Target, a putative SPP1-family phage head-tail adaptor from Eubacteriales: MFYNKKIYLLEEVPGYVDDYGIYHEAGEEIKKSIKCDVQPYSTERLYRDYGFNDKVTKRVFCDKDDDIKTGVKCLYQGEKYVITRVIEWDDYMEVMLYAE

Starting antibody Fv, numbered sequentially along each chain: VH: EVQLVESGPALVKPTQTLTLTCSFSGFSLSASGITVSWIRQPPGKALEWLALIESIKDDDYITYSSSLKTRLTISKDTSKSQVVLTMTNMDPVDTATYYCARQEKDKGVYQRYFALWGRGTLVTVSS VL: QPVLTQPPSASGTPGQRVTISCSGSSSIIGGKGFSWYQQVPGTAPKLLIYGNSNRPSGVPDRFSGSKSATSASLAISGLQSEDEADYYCAAKDYRRPFGTVFGGGTKLTVL

Predicted structure:
């Protein structure tokens, strides 16, 4: 498995008022990049392969990372995905992404 | 003083590859949170965003207009204070003024806006 | 496919107030990142409004912005002949939140 692709984990940034009194609304920021492999996948294949009912359109293989959790948003090729399932193996993670 | 200046060929023949350079001063591309975009405008038509490069922790984030992504490559040369855009297989419909612009990202990262623009460079694609 | 729709033209007389609308398709992020640009013919665009309603230093307070769910509005009060220009809104698309979508532009004529 070659990790020649990247996903970018997003994090929520809360709104705030700056030192000049200007309000900045809540948003999303890129937290970090994750080296990985990304493959087409499907909800049907996930159920067939693992018995899980989560929605999925992409499958990701990567090194373990504490920031990779169900519900985390990420970018792949500029498009936004949500992590719907994480399967931890001994030496790597298998991560299910869904394009909303 | 912060400035951006576009440079490149004024004339390109169909099928050729365009290379545009955005040279800047007064800021560093190595600093986290700095984003530079390319935007084009065909004569008498609307602005069209093309690509960006953003410095993030230990990496860069790069993305392209979905309709043009197979033809575009953006990169940076921090030693020369430059951002470079390459566009392959040029066609007469690609005739436009090409702008580079710096996006500002305040402490809340949800707002991105083009506070600083270069003057633009006209690229004509003609036989 | 994300779209920002502006009227192709608008007009007003000196001293009047003009508004320019910017209507987003459903994938446009709900009013959180609207910005506005003025472009005098032959020049680069200039930032007027960011974050829906904030003015950068040097932009007169007669320019104001407002927003609703997927749309925004630019208002120009006390219209002046120098306000004759093209005006563009810009925002983010939910699916591609780091790219920028520009509106089609509005040509403002000062009568």

All structures and outcomes here come from a structural model, so they are predictions that no measurement has confirmed.

## Design 1

Problem: What happens with heavy-chain D59L and light-chain R96A?

Solution: The pair is predicted to be strongly damaging, and the starting design remains the reference. Heavy-chain D59, in CDR-H2, forms a salt bridge with target K6 and a hydrogen bond with S33. Light-chain R96, in CDR-L3, forms a salt bridge with target E79 and a hydrogen bond with the Q77 backbone. Nonpolar side chains can supply none of these, which may be why the variant has no reliable placement.

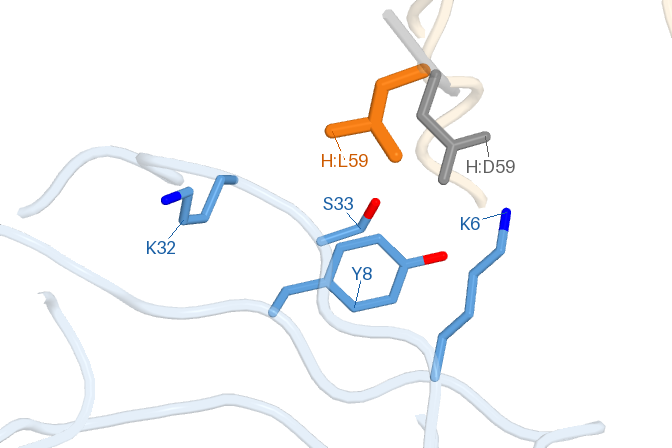
Heavy-chain D59L is overlaid on the earlier pose, with the old side chain gray, the new one orange and target K6, Y8, K32 and S33 blue. Throughout, dashed lines are the polar contacts of just the one model drawn; the text follows the consensus of the predictions, so the two can differ.

## Design 2

Problem: How does light-chain Y94F/P97Y, in CDR-L3, fare?

Solution: It is predicted to be damaging and is dropped. Without its hydroxyl, light-chain F94 loses the hydrogen bond to target E100. Light-chain Y97 keeps packing against target L75 and trades K80 for L10 and hydrogen bonds to E28. However, light-chain R95 and R96 lose their bonds to the target's K80 and Q77 backbones, suggesting that the loop shifts.

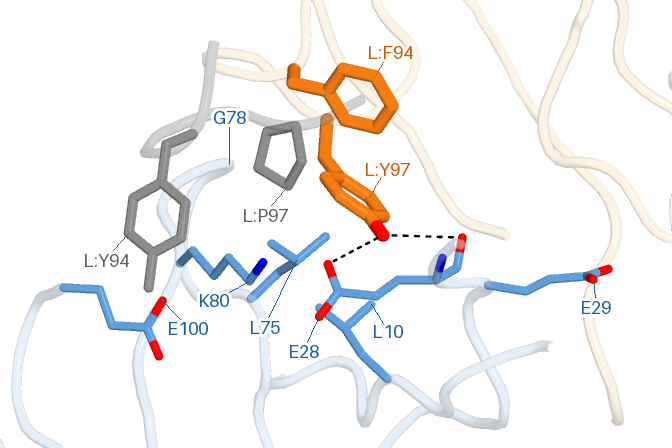
Light-chain Y94F/P97Y is shown with target L10, E28, L75, K80 and E100.

## Design 3

Problem: What comes of heavy-chain Y61W with light-chain N54D?

Solution: The prediction is severe damage, so the reference stands. Heavy-chain Y61, in CDR-H2, rests on a hydrophobic patch of target Y8, I30 and L75, while light-chain N54, in CDR-L2, lies against target I22. Tryptophan may crowd the patch, and aspartate brings charge beside a nonpolar residue. The variant's pose is too uncertain to check either idea.

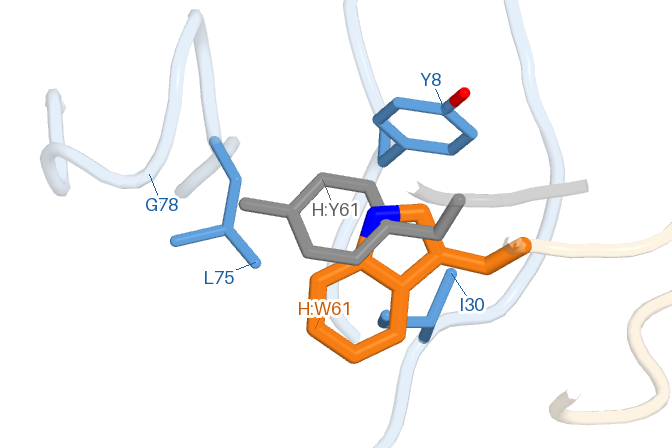
Heavy-chain Y61W is shown with target Y8, I30 and L75.

## Design 4

Problem: What is the effect of heavy-chain Y61S/Y110W?

Solution: These swaps are predicted to be very damaging and are discarded. Serine is probably too small and polar to cover target Y8, I30 and L75 as heavy-chain Y61 does. Heavy-chain Y110, in CDR-H3, only grazes target G27 and E28. No dependable complex emerges to show what tryptophan does there.

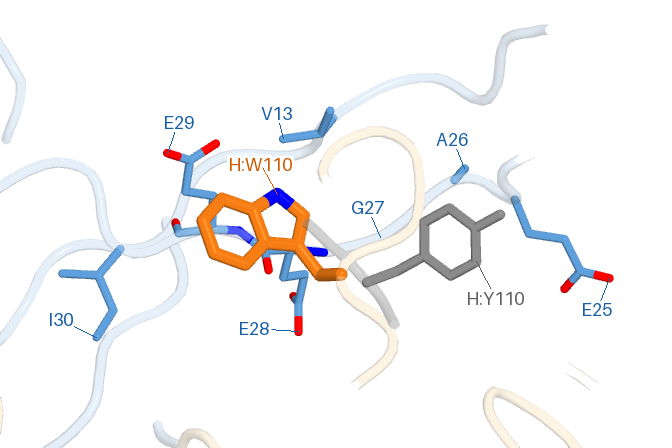
Heavy-chain Y110W is overlaid on the earlier pose near target G27, E28 and E29.

## Design 5

Problem: How does heavy-chain Y110T combine with light-chain Y94F?

Solution: The combination is predicted to be damaging and is not kept. Heavy-chain T110 packs against target G27 and E29, and heavy-chain V109 moves from target E28 to Y16. As in design 2, light-chain F94 gives up target E100, and the bonds to the Q77 and K80 backbones disappear. The repetition hints that the tyrosine hydroxyl helps position CDR-L3.

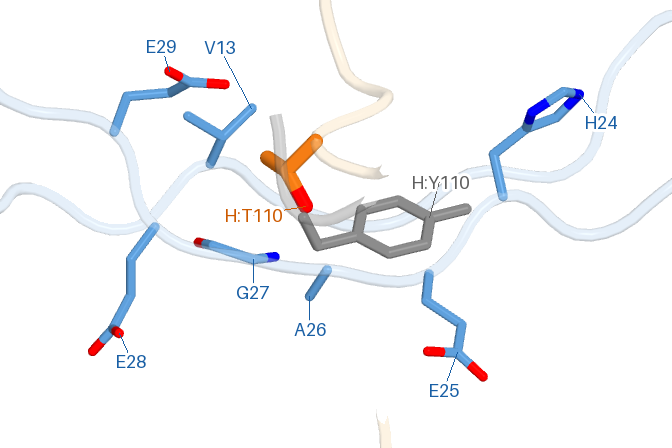
Heavy-chain Y110T is shown with target G27, E28 and E29.

## Design 6

Problem: What does heavy-chain D106T/K107G do in CDR-H3?

Solution: It is predicted to be advantageous and becomes the reference. Heavy-chain position 106 exchanges its packing and hydrogen bond with target H24 for a backbone-to-backbone bond with E25. Position 107 leaves target Y16 and merely brushes H24, E25 and E29. Heavy-chain D60 gains a backbone hydrogen bond to target Y8, though CDR-L3 loses some packing. Glycine's flexibility, or removing an acid near target E25, may help the loop settle.

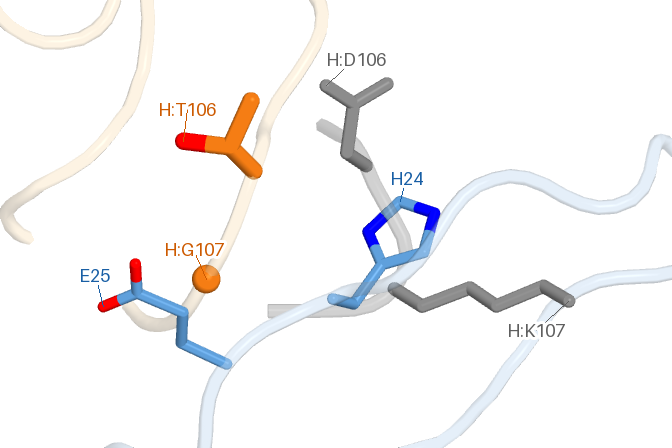
Heavy-chain D106T/K107G is shown near target H24 and E25, with the old binder overlaid on the new pose.

## Design 7

Problem: What follows from heavy-chain K57P/D60Y in CDR-H2?

Solution: The model predicts an advantageous change, and both swaps join the reference. Heavy-chain K57 has no lasting target contact, and proline only skims target I30 and K31. Heavy-chain Y60 touches target Y8 lightly, without the earlier backbone hydrogen bond. These contacts do not explain the gain, although proline might stiffen the loop in a useful shape.

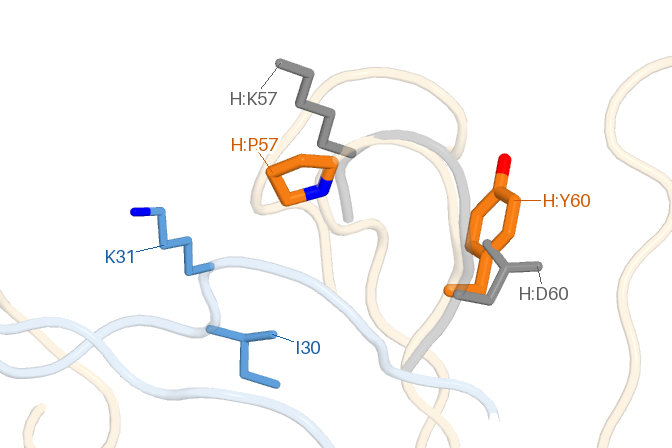
Heavy-chain K57P/D60Y is shown with target I30 and K31.

## Design 8

Problem: How does heavy-chain Q103D/T106L, in CDR-H3, compare?

Solution: It is predicted to be damaging, leaving design 7 as the reference. Heavy-chain T106 by now only grazes target E25, whereas leucine packs against H24. Position 103 has no persistent target contact before or after, and light-chain Y94 loses its packing against target K80. The cause is unclear, but the added acid may suit this glutamate-rich surface poorly.

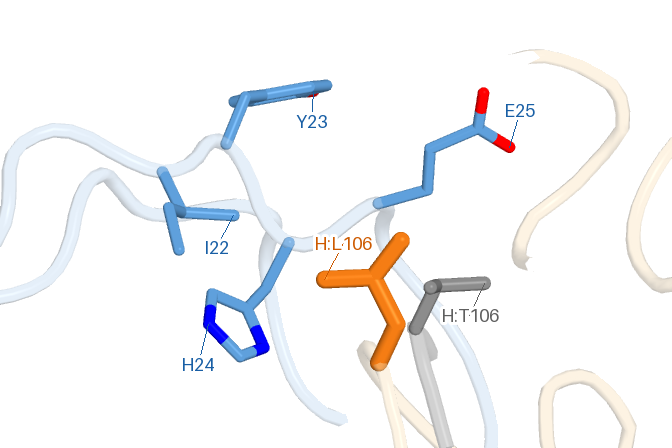
Heavy-chain T106L is shown with target H24 and E25.

## Design 9

Problem: What happens with heavy-chain I56M/G107L?

Solution: Heavy damage is predicted, and neither swap is retained. In CDR-H2, heavy-chain M56 keeps isoleucine's packing against target Y8 and I30 and adds K32. Heavy-chain L107 reaches target V13, Y16 and H24, well beyond glycine's light touch. Extra contact cannot account for the loss. Perhaps CDR-H3 benefits from glycine's freedom, or branched isoleucine fits better than flexible methionine.

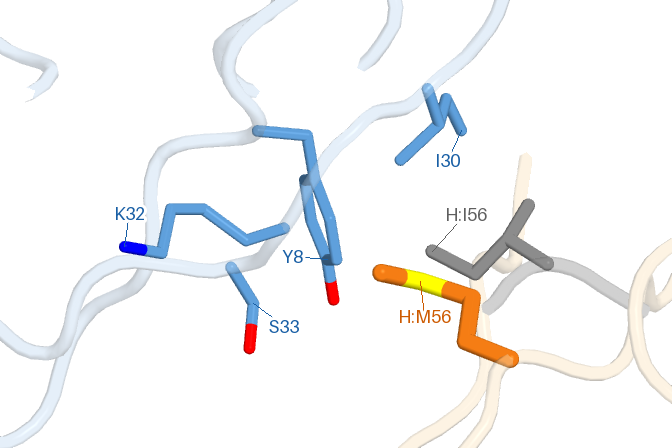
Heavy-chain I56M is shown with target Y8, I30 and K32.

## Design 10

Problem: What is the result of heavy-chain Y61F with light-chain R96N?

Solution: This pairing is predicted to be strongly damaging and is set aside. Heavy-chain F61 still covers target Y8, I30 and L75. Light-chain N96, shorter and neutral, loses arginine's hold on target E79 and Q77, and its CDR-L3 neighbors lose contacts with target L75 and K80. That makes the missing arginine the likelier cause.

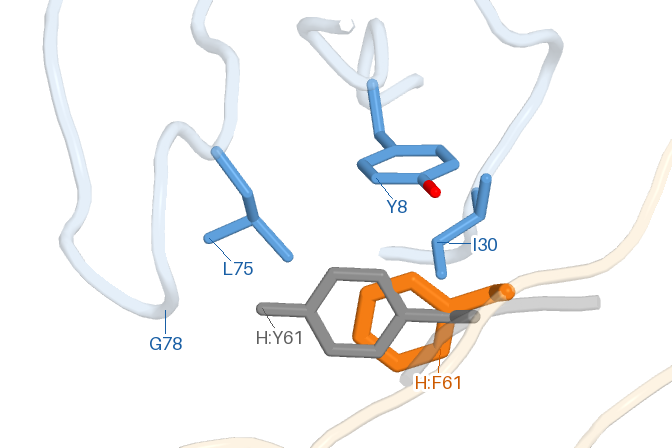
Heavy-chain Y61F is shown with target Y8, I30 and L75.

## Design 11

Problem: How do heavy-chain Y110D and light-chain R95K fare together?

Solution: They are predicted to be highly damaging, and the reference holds. Heavy-chain Y110, which now hydrogen-bonds to target K80, becomes an acid close to target E28, where repulsion is likely. Heavy-chain R112 also loses its salt bridge with target E29. Light-chain K95 retains the backbone bond with target K80 but, despite its positive charge, loses the salt bridge with E79.

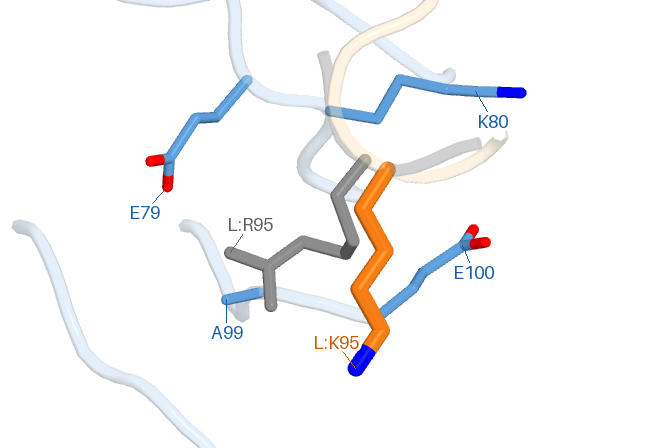
Light-chain R95K is shown with target E79, K80 and E100.

## Design 12

Problem: What does heavy-chain D59L/G107P bring?

Solution: It is predicted to be severely damaging and goes no further. Heavy-chain L59 forfeits the salt bridge to target K6 and the hydrogen bond to S33, and heavy-chain I56 slips off target Y8. Heavy-chain P107 gains packing against target Y16 but restricts the backbone. Together with design 1, this suggests that leucine is a poor substitute for the acid facing target K6.

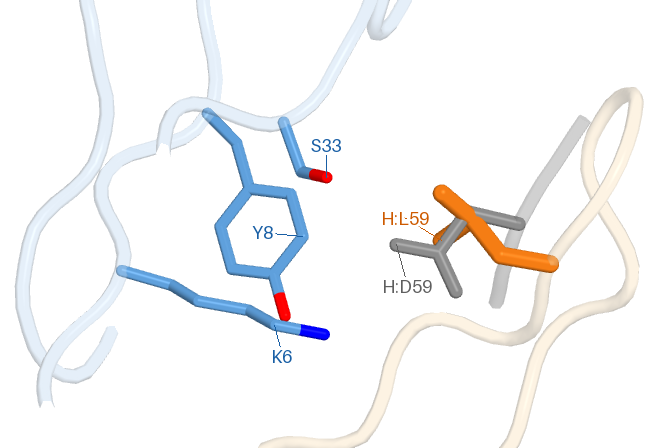
Heavy-chain D59L is shown with target K6, Y8 and S33.

## Design 13

Problem: What is the effect of heavy-chain P57D/R112N?

Solution: The predicted effect is very damaging, so both swaps are dropped. Heavy-chain D57 barely reaches target K31, much like proline. In CDR-H3, heavy-chain N112 loses arginine's salt bridge with target E29. That loss plausibly matters, even though heavy-chain E54 no longer sits uncomfortably close to the same target acid.

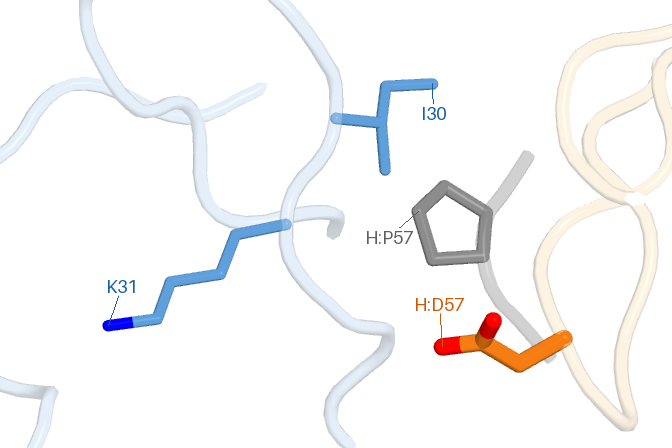
Heavy-chain P57D is shown with target I30 and K31.

## Design 14

Problem: What comes of heavy-chain Y61R with light-chain R95K?

Solution: The design is predicted to be strongly damaging and is discarded. Heavy-chain R61 would put a charge where an aromatic ring covers target Y8, I30 and L75. Light-chain K95 may again miss target E79, as in design 11. Both explanations are tentative because the model cannot place this variant reliably.

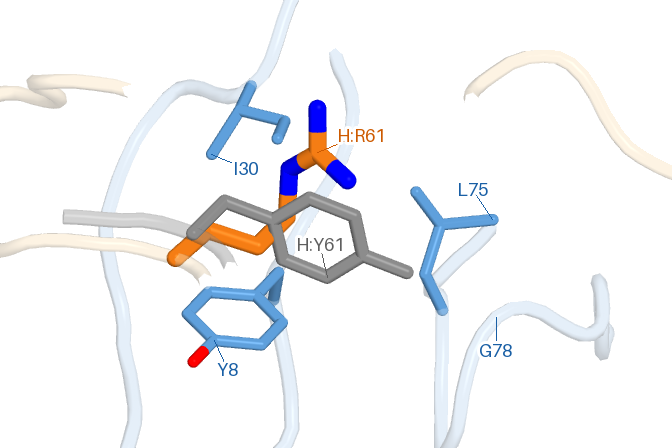
Heavy-chain Y61R is shown with target Y8, I30 and L75.

## Design 15

Problem: How does heavy-chain K105T combine with light-chain R96P?

Solution: Severe damage is predicted, and design 7 remains the reference. Heavy-chain K105, in CDR-H3, forms a salt bridge with target E29, as light-chain R96 does with target E79. Neither replacement is charged, and proline also constrains CDR-L3. Losing these attractions probably explains why no trustworthy pose is found.

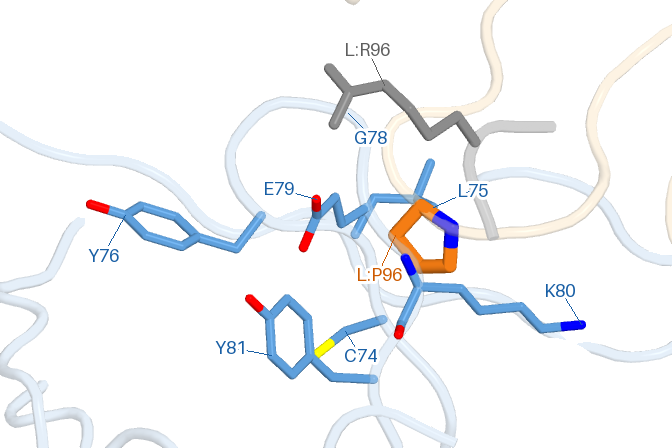
Light-chain R96P is overlaid on the earlier pose near target G78, E79 and K80.

## Design 16

Problem: What happens with heavy-chain Y60W and light-chain F98W?

Solution: The pair is predicted to be advantageous and forms the new reference. Heavy-chain W60 only brushes target Y8, as tyrosine does. In CDR-L3, light-chain W98 keeps phenylalanine's packing against target I30 and L75 and extends to L10 and E29. Fuller coverage of this largely hydrophobic patch is the likelier source of the gain, though neither swap is tested alone.

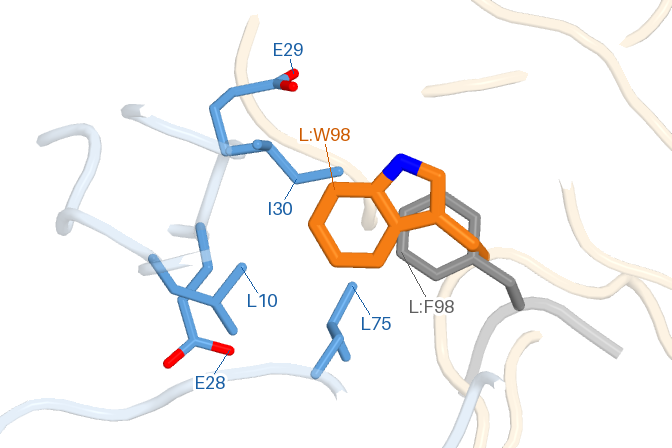
Light-chain F98W is shown with target L10, E29, I30 and L75.

## Design 17

Problem: How do heavy-chain V109I and light-chain R95S fare?

Solution: They are predicted to be damaging and are not kept. Heavy-chain I109 preserves the backbone bond with target E28 and adds packing there. Light-chain S95 preserves the backbone bond with target K80. The contacts leave the decline unexplained, though serine removes a positive charge from an acidic neighborhood.

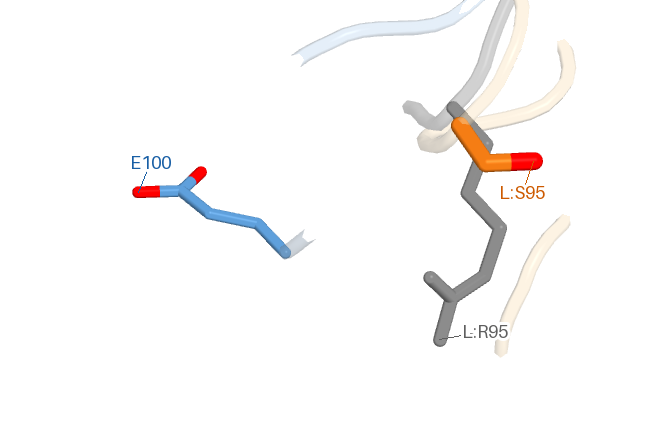
Light-chain R95S is shown with target E100.

## What this target wants

Design 16 is the best overall, predicted to be far better than the start. It carries heavy-chain K57P/D60W/D106T/K107G and light-chain F98W.

Final sequence: VH: EVQLVESGPALVKPTQTLTLTCSFSGFSLSASGITVSWIRQPPGKALEWLALIESIPDDWYITYSSSLKTRLTISKDTSKSQVVLTMTNMDPVDTATYYCARQEKTGGVYQRYFALWGRGTLVTVSS VL: QPVLTQPPSASGTPGQRVTISCSGSSSIIGGKGFSWYQQVPGTAPKLLIYGNSNRPSGVPDRFSGSKSATSASLAISGLQSEDEADYYCAAKDYRRPWGTVFGGGTKLTVL

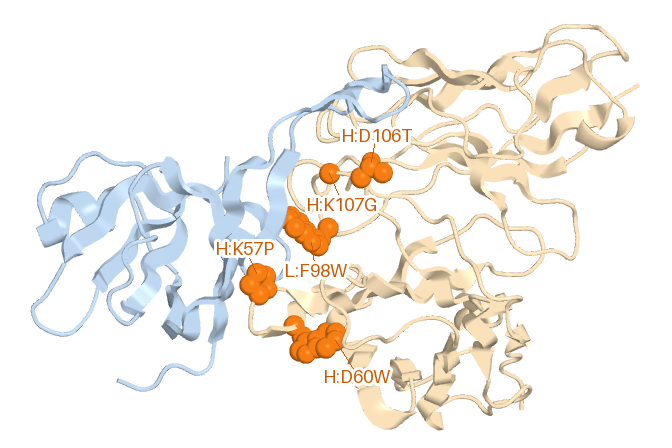
The final complex has the target in pale blue, the binder in pale orange and the side chains changed from the start as orange spheres.

Because the swaps come in pairs, preferences at single positions are inferences. The predictions favor covering target Y8, L10, I30 and L75 with hydrophobic and aromatic side chains: heavy-chain I56 and Y61, and light-chain P97 and W98.

Around that patch they favor complementary charges, with heavy-chain D59 facing target K6, heavy-chain R112 facing target E29, and light-chain R96 facing target E79. In CDR-H3, they favor small heavy-chain T106, which finally hydrogen-bonds to target Y16 and H24, flexible G107, and Y110, whose side chain can hydrogen-bond to target E28 and K80. Heavy-chain V109 and light-chain R95 add backbone bonds to target E28 and K80, respectively.

The predictions argue against removing those salt bridges, placing an acid beside target E28, replacing light-chain Y94 or R95, or putting a small, charged or bulkier residue at heavy-chain position 61. Added packing alone does not reliably improve a design.